The starting design was a 90-residue minibinder that lay against the bacterial regulatory protein RecX mainly through its second helix and C-terminal tail. All structures and binding outcomes described here were computed, and none was measured.

Target sequence: MEAHLQYRRARERALRLLALRGRSRAELRKKLAERDFSKSVIDRVLENLGELGYLDDGAFAVNRARHLAVNRLYGNRKIEEQLREKGISREAAKEAVREVREEFPEREGIARYAARKLRGRSPRSLDKKDRLALARALQGKGYHLTLILDYLGTYEEGTLYDIE

Starting binder sequence: MTESEKKAKELMEKIAKLQIKWNEDSIEEAKAGIKYEKALANDDKSEEGLKKKEKDIADYGKKLDELENEKNKIDDEKYKLYDEADKYVD

Backbone model:
Amino acid sequence: MEAHLQYRRARERALRLLALRGRSRAELRKKLAERDFSKSVIDRVLENLGELGYLDDGAFAVNRARHLAVNRLYGNRKIEEQLREKGISREAAKEAVREVREEFPEREGIARYAARKLRGRSPRSLDKKDRLALARALQGKGYHLTLILDYLGTYEEGTLYDIE
Amino acid sequence: MTESEKKAKELMEKIAKLQIKWNEDSIEEAKAGIKYEKALANDDKSEEGLKKKEKDIADYGKKLDELENEKNKIDDEKYKLYDEADKYVD
Repeated sequence: MEAHLQYRRARERALRLLALRGRSRAELRKKLAERDFSKSVIDRVLENLGELGYLDDGAFAVNRARHLAVNRLYGNRKIEEQLREKGISREAAKEAVREVREEFPEREGIARYAARKLRGRSPRSLDKKDRLALARALQGKGYHLTLILDYLGTYEEGTLYDIE
Repeated sequence: MTESEKKAKELMEKIAKLQIKWNEDSIEEAKAGIKYEKALANDDKSEEGLKKKEKDIADYGKKLDELENEKNKIDDEKYKLYDEADKYVD
């Protein structure tokens, strides 16, 4: 009897928290644990809400990754890091990023960020000091070093990357 | 309605207003982006044309940076308000 009351209370709180905004399973678990619901009660609530479609870590991860890629111009490394901080598995985070990058390639993020910082200057016209500064800024946004170097160094050779 | 429910409603109304501002900033960002692209494409090679081009790139580039920063601040404030609202749901 008391276990049924605890389950109902935990489930009602979970639904009210989800009405405020979408959350990962890990975020919701943490919020319920803060109210001293037992692990077994929390597990049952998360399972029930997952079965009903109120929890979907894949959809959460994709929506969050899209926002970070498009609006914050983050690179894949930083997006994956932020998803892991929300309790998304490494594999699910990589899959969410892969899906977003089908619409918004990481090279496009580099190009947009760099164009804003260069104010119309060509990356080819930068001296060594300015190229290093831009590379560090791009690393700070989470872009992979190999893509940064390709952006800064491949224009002279003319490659298939320029066509895609 | 309880005091907790009133407080949660007030916080959610603040969040909604912030979302509206975020959306308005996105519209202004698109407008400034068009002007920025037009400035980049300006090919007037006269001395006055080059000077106007440089000024427009700087002005619209700064505007874009300001809008991006404001939108990021709004996102951060929204998450603070969500965390506060969590305290008022049972």

The binder met a surface rich in arginine. In its second helix, Asp65 and Glu68 formed salt bridges in the region of target Arg116 and Arg119, while Asn72 and Asp75 hydrogen-bonded to target Arg72 and His67, respectively. Further along, binder Tyr79, Tyr82, Asp86 and Val89 covered a patch that included target Leu17, Leu20, Arg21 and Lys31. The first helix contributed Met12 and Trp22.

## Mutant 1

The binder's Asp75 was changed to Gly and Tyr79 to Phe. The aspartate had hydrogen-bonded to target His67, and the tyrosine had rested on target Arg21. Computed binding went down sharply, and no reliable complex was obtained. Both substitutions removed polar groups, and glycine may also have destabilized the helix.

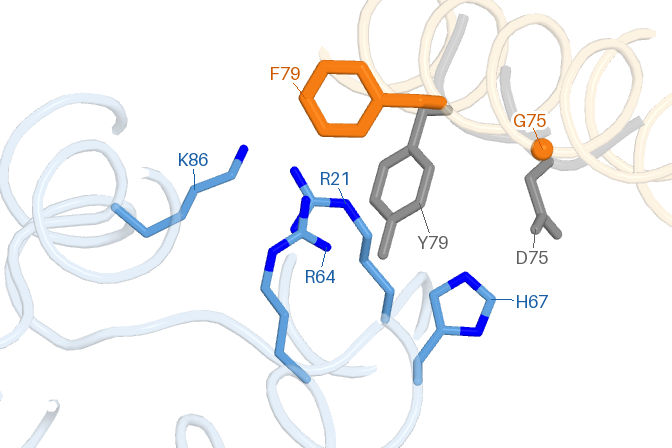
Tyr79 to Phe and Asp75 to Gly near target Arg21, Arg64 and His67, with old side chains in gray, new ones in orange and target residues in blue. Dashes in these pictures mark polar contacts in a single prediction; a bond that most other predictions lack is treated as absent in the text.

## Mutant 2

This mutant combined Leu40 to Phe with Leu64 to Met. Leu40 had grazed target Arg119 and Gly120, and Leu64 had made a backbone hydrogen bond to target Arg116. It ranked worse than the starting design. Phe40 settled against target Gly120, but Met64 hardly reached Arg116. Backbone hydrogen bonds from binder Gly61 and Val89 were also lost, suggesting a shift that new salt bridges elsewhere did not offset.

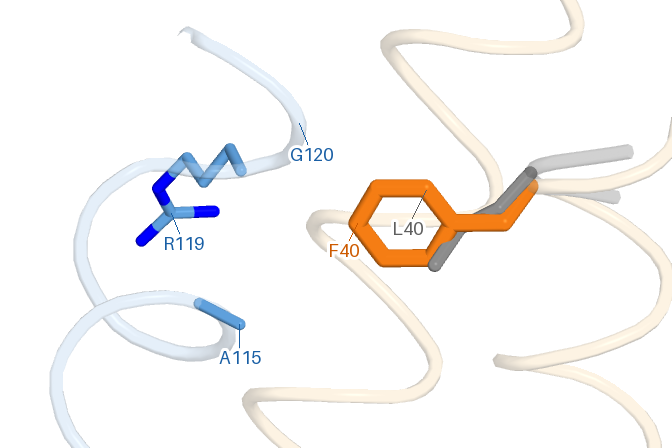
Leu40 to Phe beside target Ala115, Arg119 and Gly120.

## Mutant 3

Binder Glu68, the salt-bridge partner of target Arg116, became Asp, and Tyr82, which lay over target Leu20 and Arg21, became Leu. Predicted affinity decreased. Asp68 held no lasting contact, Leu82 retained only Arg21, and binder Asp65 also lost its bridge to Arg116. The smaller side chains probably lacked the necessary reach.

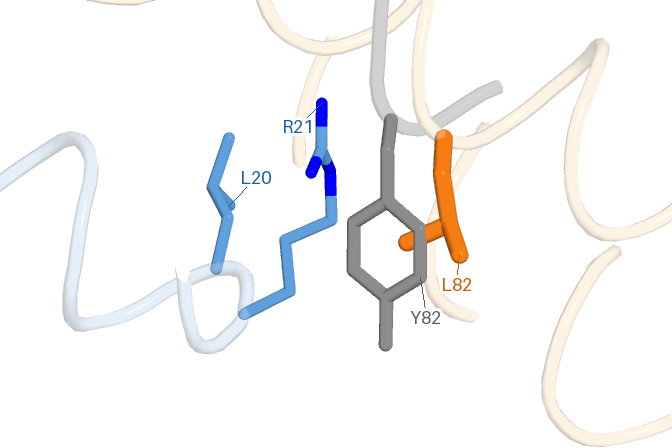
Tyr82 to Leu beside target Leu20 and Arg21.

## Mutant 4

The substitutions were Glu29 to Gln, Asn72 to Asp and Asp86 to Glu. Glu29 had only brushed target Arg116, and Asn72 had hydrogen-bonded to target Arg72. Asp86 had packed against target Leu17 and formed salt bridges with Arg23 and Lys31. The combination was predicted to be strongly deleterious, leaving the binder's placement uncertain. Glu86 preserved the charge, so its extra length may have mattered, although either other substitution could have been responsible.

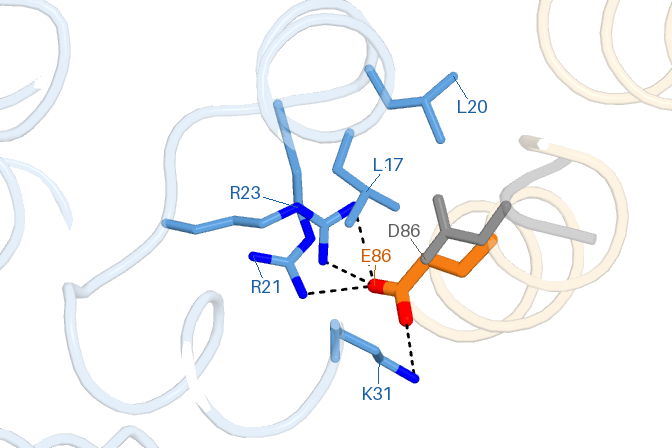
Asp86 to Glu among target Leu17, Leu20, Arg21, Arg23 and Lys31.

## Mutant 5

Binder Tyr82, Ala85 and Asp86 were each changed to Lys. The tyrosine had covered target Leu20 and Arg21, the alanine had skimmed Leu20, and the aspartate had bridged Arg23 and Lys31. Computed binding fell steeply, with no dependable docked structure. Repulsion between the added lysines and this positively charged patch was a likely cause.

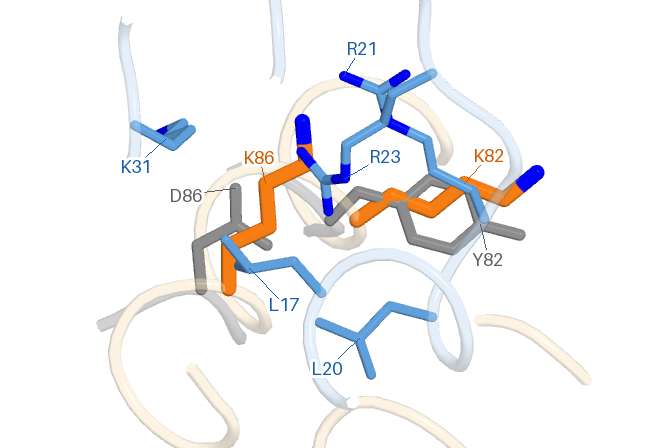
Asp86 to Lys and Tyr82 to Lys, laid onto the earlier design's pose, near target Leu20, Arg21, Arg23 and Lys31.

## Mutant 6

Here Glu68 to Phe accompanied Val89 to Ile. Glu68 had paired with target Arg116, while Val89 had packed on target Arg16 and Leu17 and bonded through its backbone to Arg13 and Arg35. Predicted affinity increased, and both substitutions were carried forward in the best design so far.

Phe68 packed against target Arg72, Leu73 and Arg116. Ile89 kept the valine's contacts and added target Leu20, and binder Tyr79 gained a hydrogen bond to target Arg64. Arginine offers a hydrocarbon stem and a flat end group for a ring to lie against, so broader packing plausibly outweighed the loss of the Arg116 salt bridges from binder positions 65 and 68.

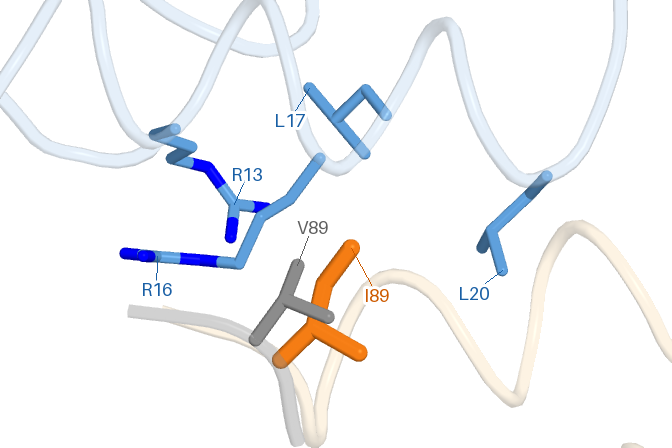
Val89 to Ile among target Arg13, Arg16, Leu17 and Leu20.

## Mutant 7

Asn72 to Asp was paired with Tyr82 to Lys, altering the binder residues that met target Arg72 and the Leu20–Arg21 pair, respectively. The mutant ranked far worse than the best design so far and could not be placed reliably. Lys82 may have been costly because it exchanged a ring for a positive charge beside Arg21, but its effect was not isolated.

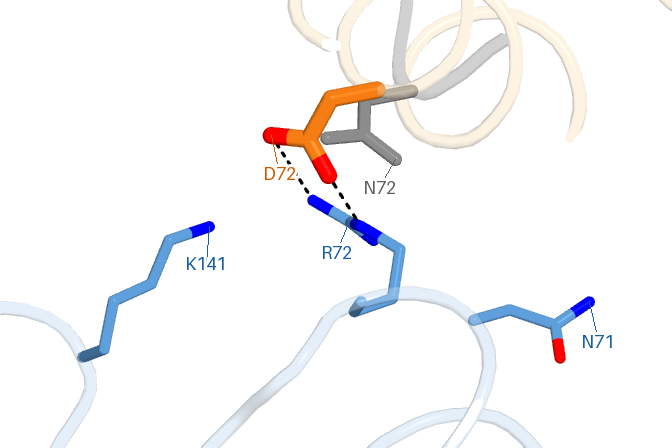
Asn72 to Asp near target Asn71, Arg72 and Lys141.

## Mutant 8

Binder Phe68, which packed against target Arg72, Leu73 and Arg116, was changed to Val, and Asn72, hydrogen-bonded to target Arg72, to Asp. Computed binding went down. Asp72 formed a salt bridge with Arg72, showing that the modelled interface could accommodate it, but Val68 made only glancing contact with Arg116. The new charge pair apparently did not compensate for the missing ring.

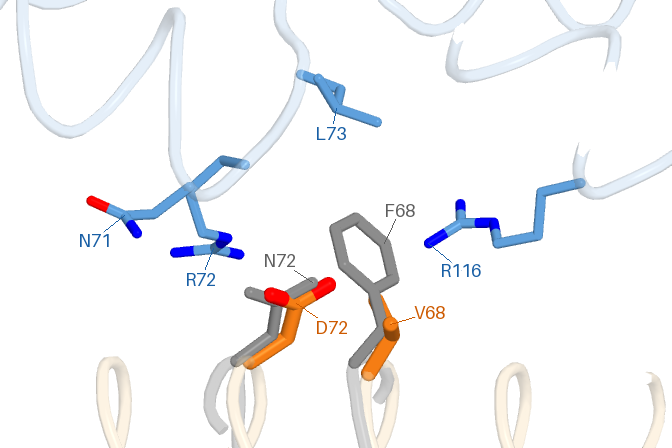
Phe68 to Val and Asn72 to Asp near target Asn71, Arg72, Leu73 and Arg116.

## Mutant 9

This mutant carried Tyr36 to Glu, Asn72 to Glu and Asp75 to Asn. Tyr36 had lightly touched target Ala115, Arg119 and Gly120, while Asn72 and Asp75 had hydrogen-bonded to target Arg72 and His67. A large decrease in affinity was predicted. Glu36 only grazed target Arg116, Glu72 lay against Arg72 without a salt bridge, and Asn75 scarcely met His67. Losing both central hydrogen bonds probably contributed, as did binder Phe68 leaving target Leu73.

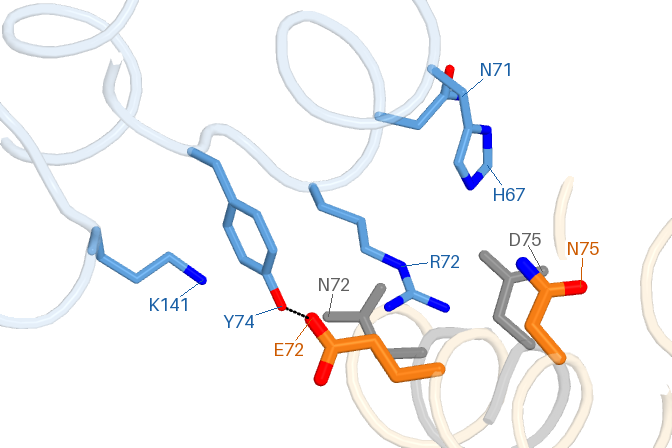
Asn72 to Glu and Asp75 to Asn near target His67, Asn71 and Arg72.

## Mutant 10

The binder's Tyr79 was changed to Leu and Asp86 to Gly. Tyr79 had engaged target Arg21 and Arg64, and the Asp86 side chain had contacted target Leu17, Arg23 and Lys31. The pair ranked far worse. Leu79 fell almost out of contact with both arginines, and Gly86 kept only a backbone hydrogen bond to target Arg13. The combined loss of packing and polar contacts offered a likely explanation.

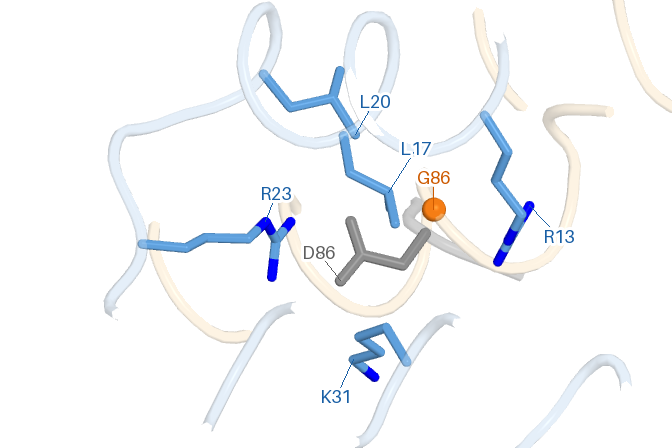
Asp86 to Gly near target Arg13, Leu17, Arg23 and Lys31.

## Mutant 11

Asp86 to Leu was combined with Asp90 to Asn. Asp86 had bridged target Arg23 and Lys31, whereas the terminal Asp90 had only loosely approached target Arg13, Arg16 and Arg35. Predicted affinity dropped greatly, and no trustworthy binding mode emerged. Removing two negative charges presumably reduced attraction to this basic region.

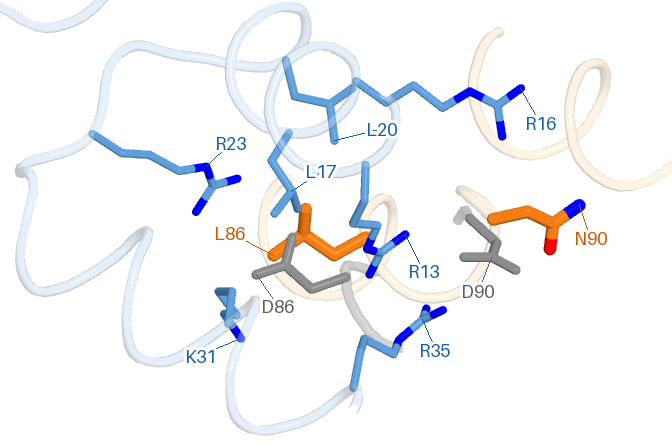
Asp86 to Leu and Asp90 to Asn near target Arg13, Arg16, Arg23, Lys31 and Arg35.

## Mutant 12

The binder received Trp22 to Tyr, Phe68 to Leu and Asp86 to Tyr. Trp22 had rested on target Asn71, Phe68 on target Arg72, Leu73 and Arg116, and Asp86 had paired with target Arg23 and Lys31. These substitutions were predicted to be highly deleterious, and the complex was poorly defined. Giving up both the ring at 68 and the charge at 86 may have weakened separate anchor points.

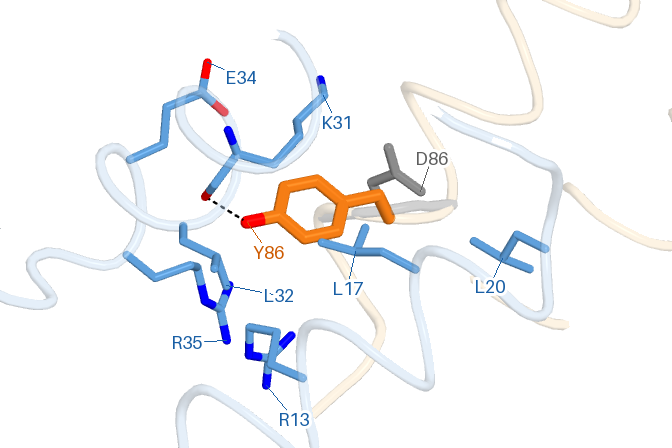
Asp86 to Tyr near target Arg13, Leu17, Lys31 and Arg35.

## Mutant 13

Binder Asn72, the hydrogen-bond partner of target Arg72, became Glu, and Asp86, which bridged target Arg23 and Lys31, became Trp. Computed binding went far down, again without a credible docked arrangement. A bulky, neutral tryptophan could not supply those salt bridges, though Glu72 may have shared in the effect.

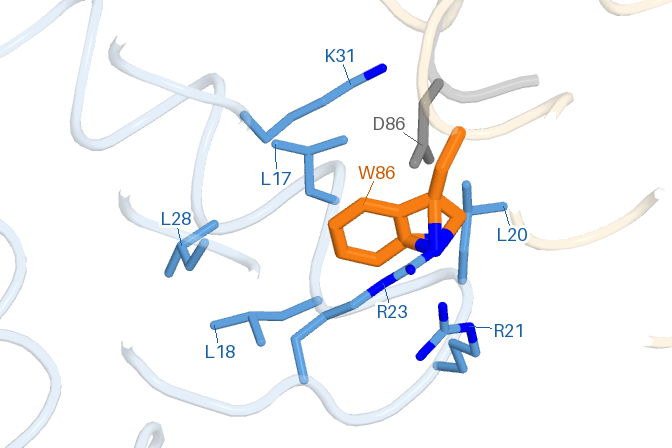
Asp86 to Trp among target Leu17, Leu20, Arg23 and Lys31.

## Mutant 14

The substitutions were Trp22 to Tyr, Gly61 to Tyr and Ala85 to Leu. Trp22 had packed on target Asn71, while Gly61 and Ala85 had made only faint contact with target Arg119 and Leu20, respectively. This mutant ranked better and became the best design so far, with all three substitutions retained.

Tyr61 spread across target Ala115, Arg116, Arg119 and Gly120, and binder Lys62, Leu64 and Asp65 gained packing nearby. Leu85 met target Leu20, which binder Met12 no longer covered, while Tyr22 only skirted target His67 and Asn71. Filling the space beside two small residues probably helped, although the individual contributions were not separated.

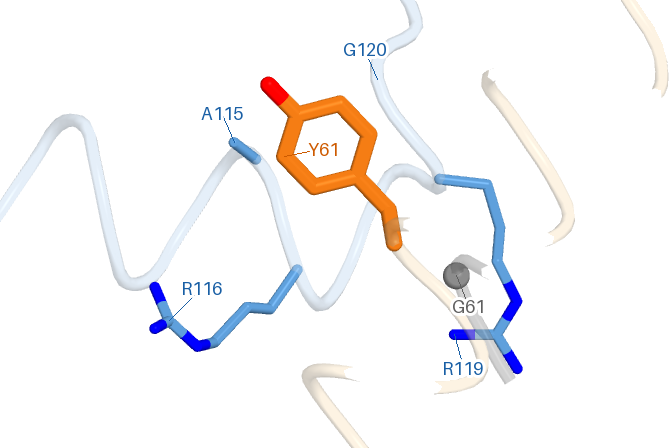
Gly61 to Tyr beside target Ala115, Arg116, Arg119 and Gly120.

## Mutant 15

Asp65 to Ser was tested with Asp75 to Ala. By this stage, Asp65 had salt bridges to target Lys117 and Arg119, and Asp75 engaged target His67 and Arg72. Predicted affinity decreased. Ser65 and Ala75 kept only marginal contact with target Arg116 and Arg72, respectively, and binder Phe68 lost its packing on Arg116. The result was consistent with the acids contributing through charge pairing.

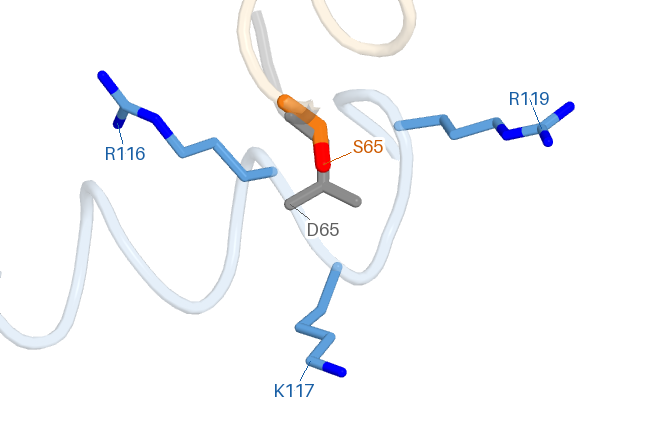
Asp65 to Ser near target Arg116, Lys117 and Arg119.

## Mutant 16

This mutant combined Tyr61 to Arg, Lys87 to Gln and Ile89 to Met. Tyr61 had covered target Ala115, Arg116, Arg119 and Gly120. The backbones of Lys87 and Ile89 had bonded to target Arg35, and Ile89 had also contacted Arg13 and Arg16. It ranked far worse than the best design so far.

Arg61 hydrogen-bonded to the backbone of target Ala115 but packed only on Arg119. Gln87 preserved its backbone bond, whereas Met89 traded the isoleucine's contacts for target Leu20. Reduced packing, a positive charge among arginines and a looser tail may all have contributed.

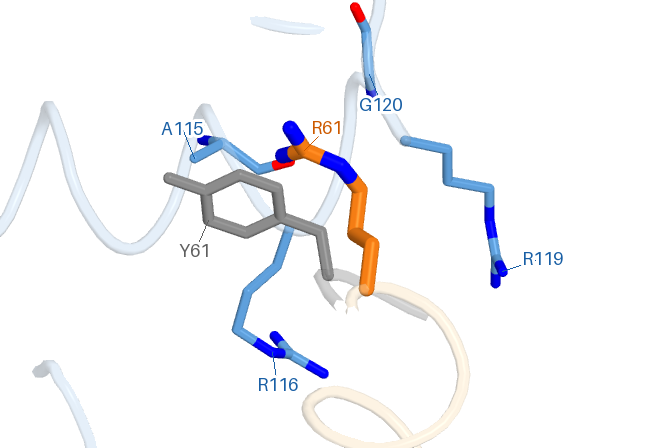
Tyr61 to Arg beside target Ala115, Arg116, Arg119 and Gly120.

## Final design and target preferences

Mutant 14 was the best design overall. It carried Trp22 to Tyr, Gly61 to Tyr, Glu68 to Phe, Ala85 to Leu and Val89 to Ile, ranked far better than the start, and had a confidently predicted interface.

Final binder sequence: MTESEKKAKELMEKIAKLQIKYNEDSIEEAKAGIKYEKALANDDKSEEGLKKKEKDIADYYKKLDELFNEKNKIDDEKYKLYDELDKYID

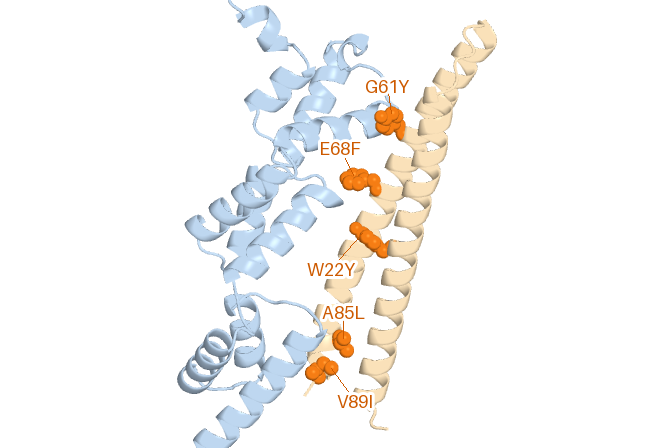
The final complex, with the target in pale blue, the binder in pale orange and side chains that differ from the start as orange spheres.

The predictions favored a helix that combined aromatic packing with well-placed acids. Rings at binder positions 61 and 68 covered target Ala115 to Gly120 and the Arg72–Leu73 region, while Tyr79 and Tyr82 engaged target Arg64, Leu20 and Arg21. Aliphatic side chains suited binder positions 85 and 89, with leucine against target Leu20 and isoleucine against Arg16.

The preferred polar residues were Asp65 facing target Lys117 and Arg119, Asn72 facing Arg72, Asp75 facing His67 and Arg72, and Asp86 facing Arg23 and Lys31. Every mutant that replaced Asp86, even with glutamate, ranked far worse. Because substitutions were always combined, these preferences remained inferences. Overall, the predictions argued against placing positive charges opposite the basic patches, replacing the interface rings with smaller side chains, removing the paired aspartates, or assuming that any added acid would help.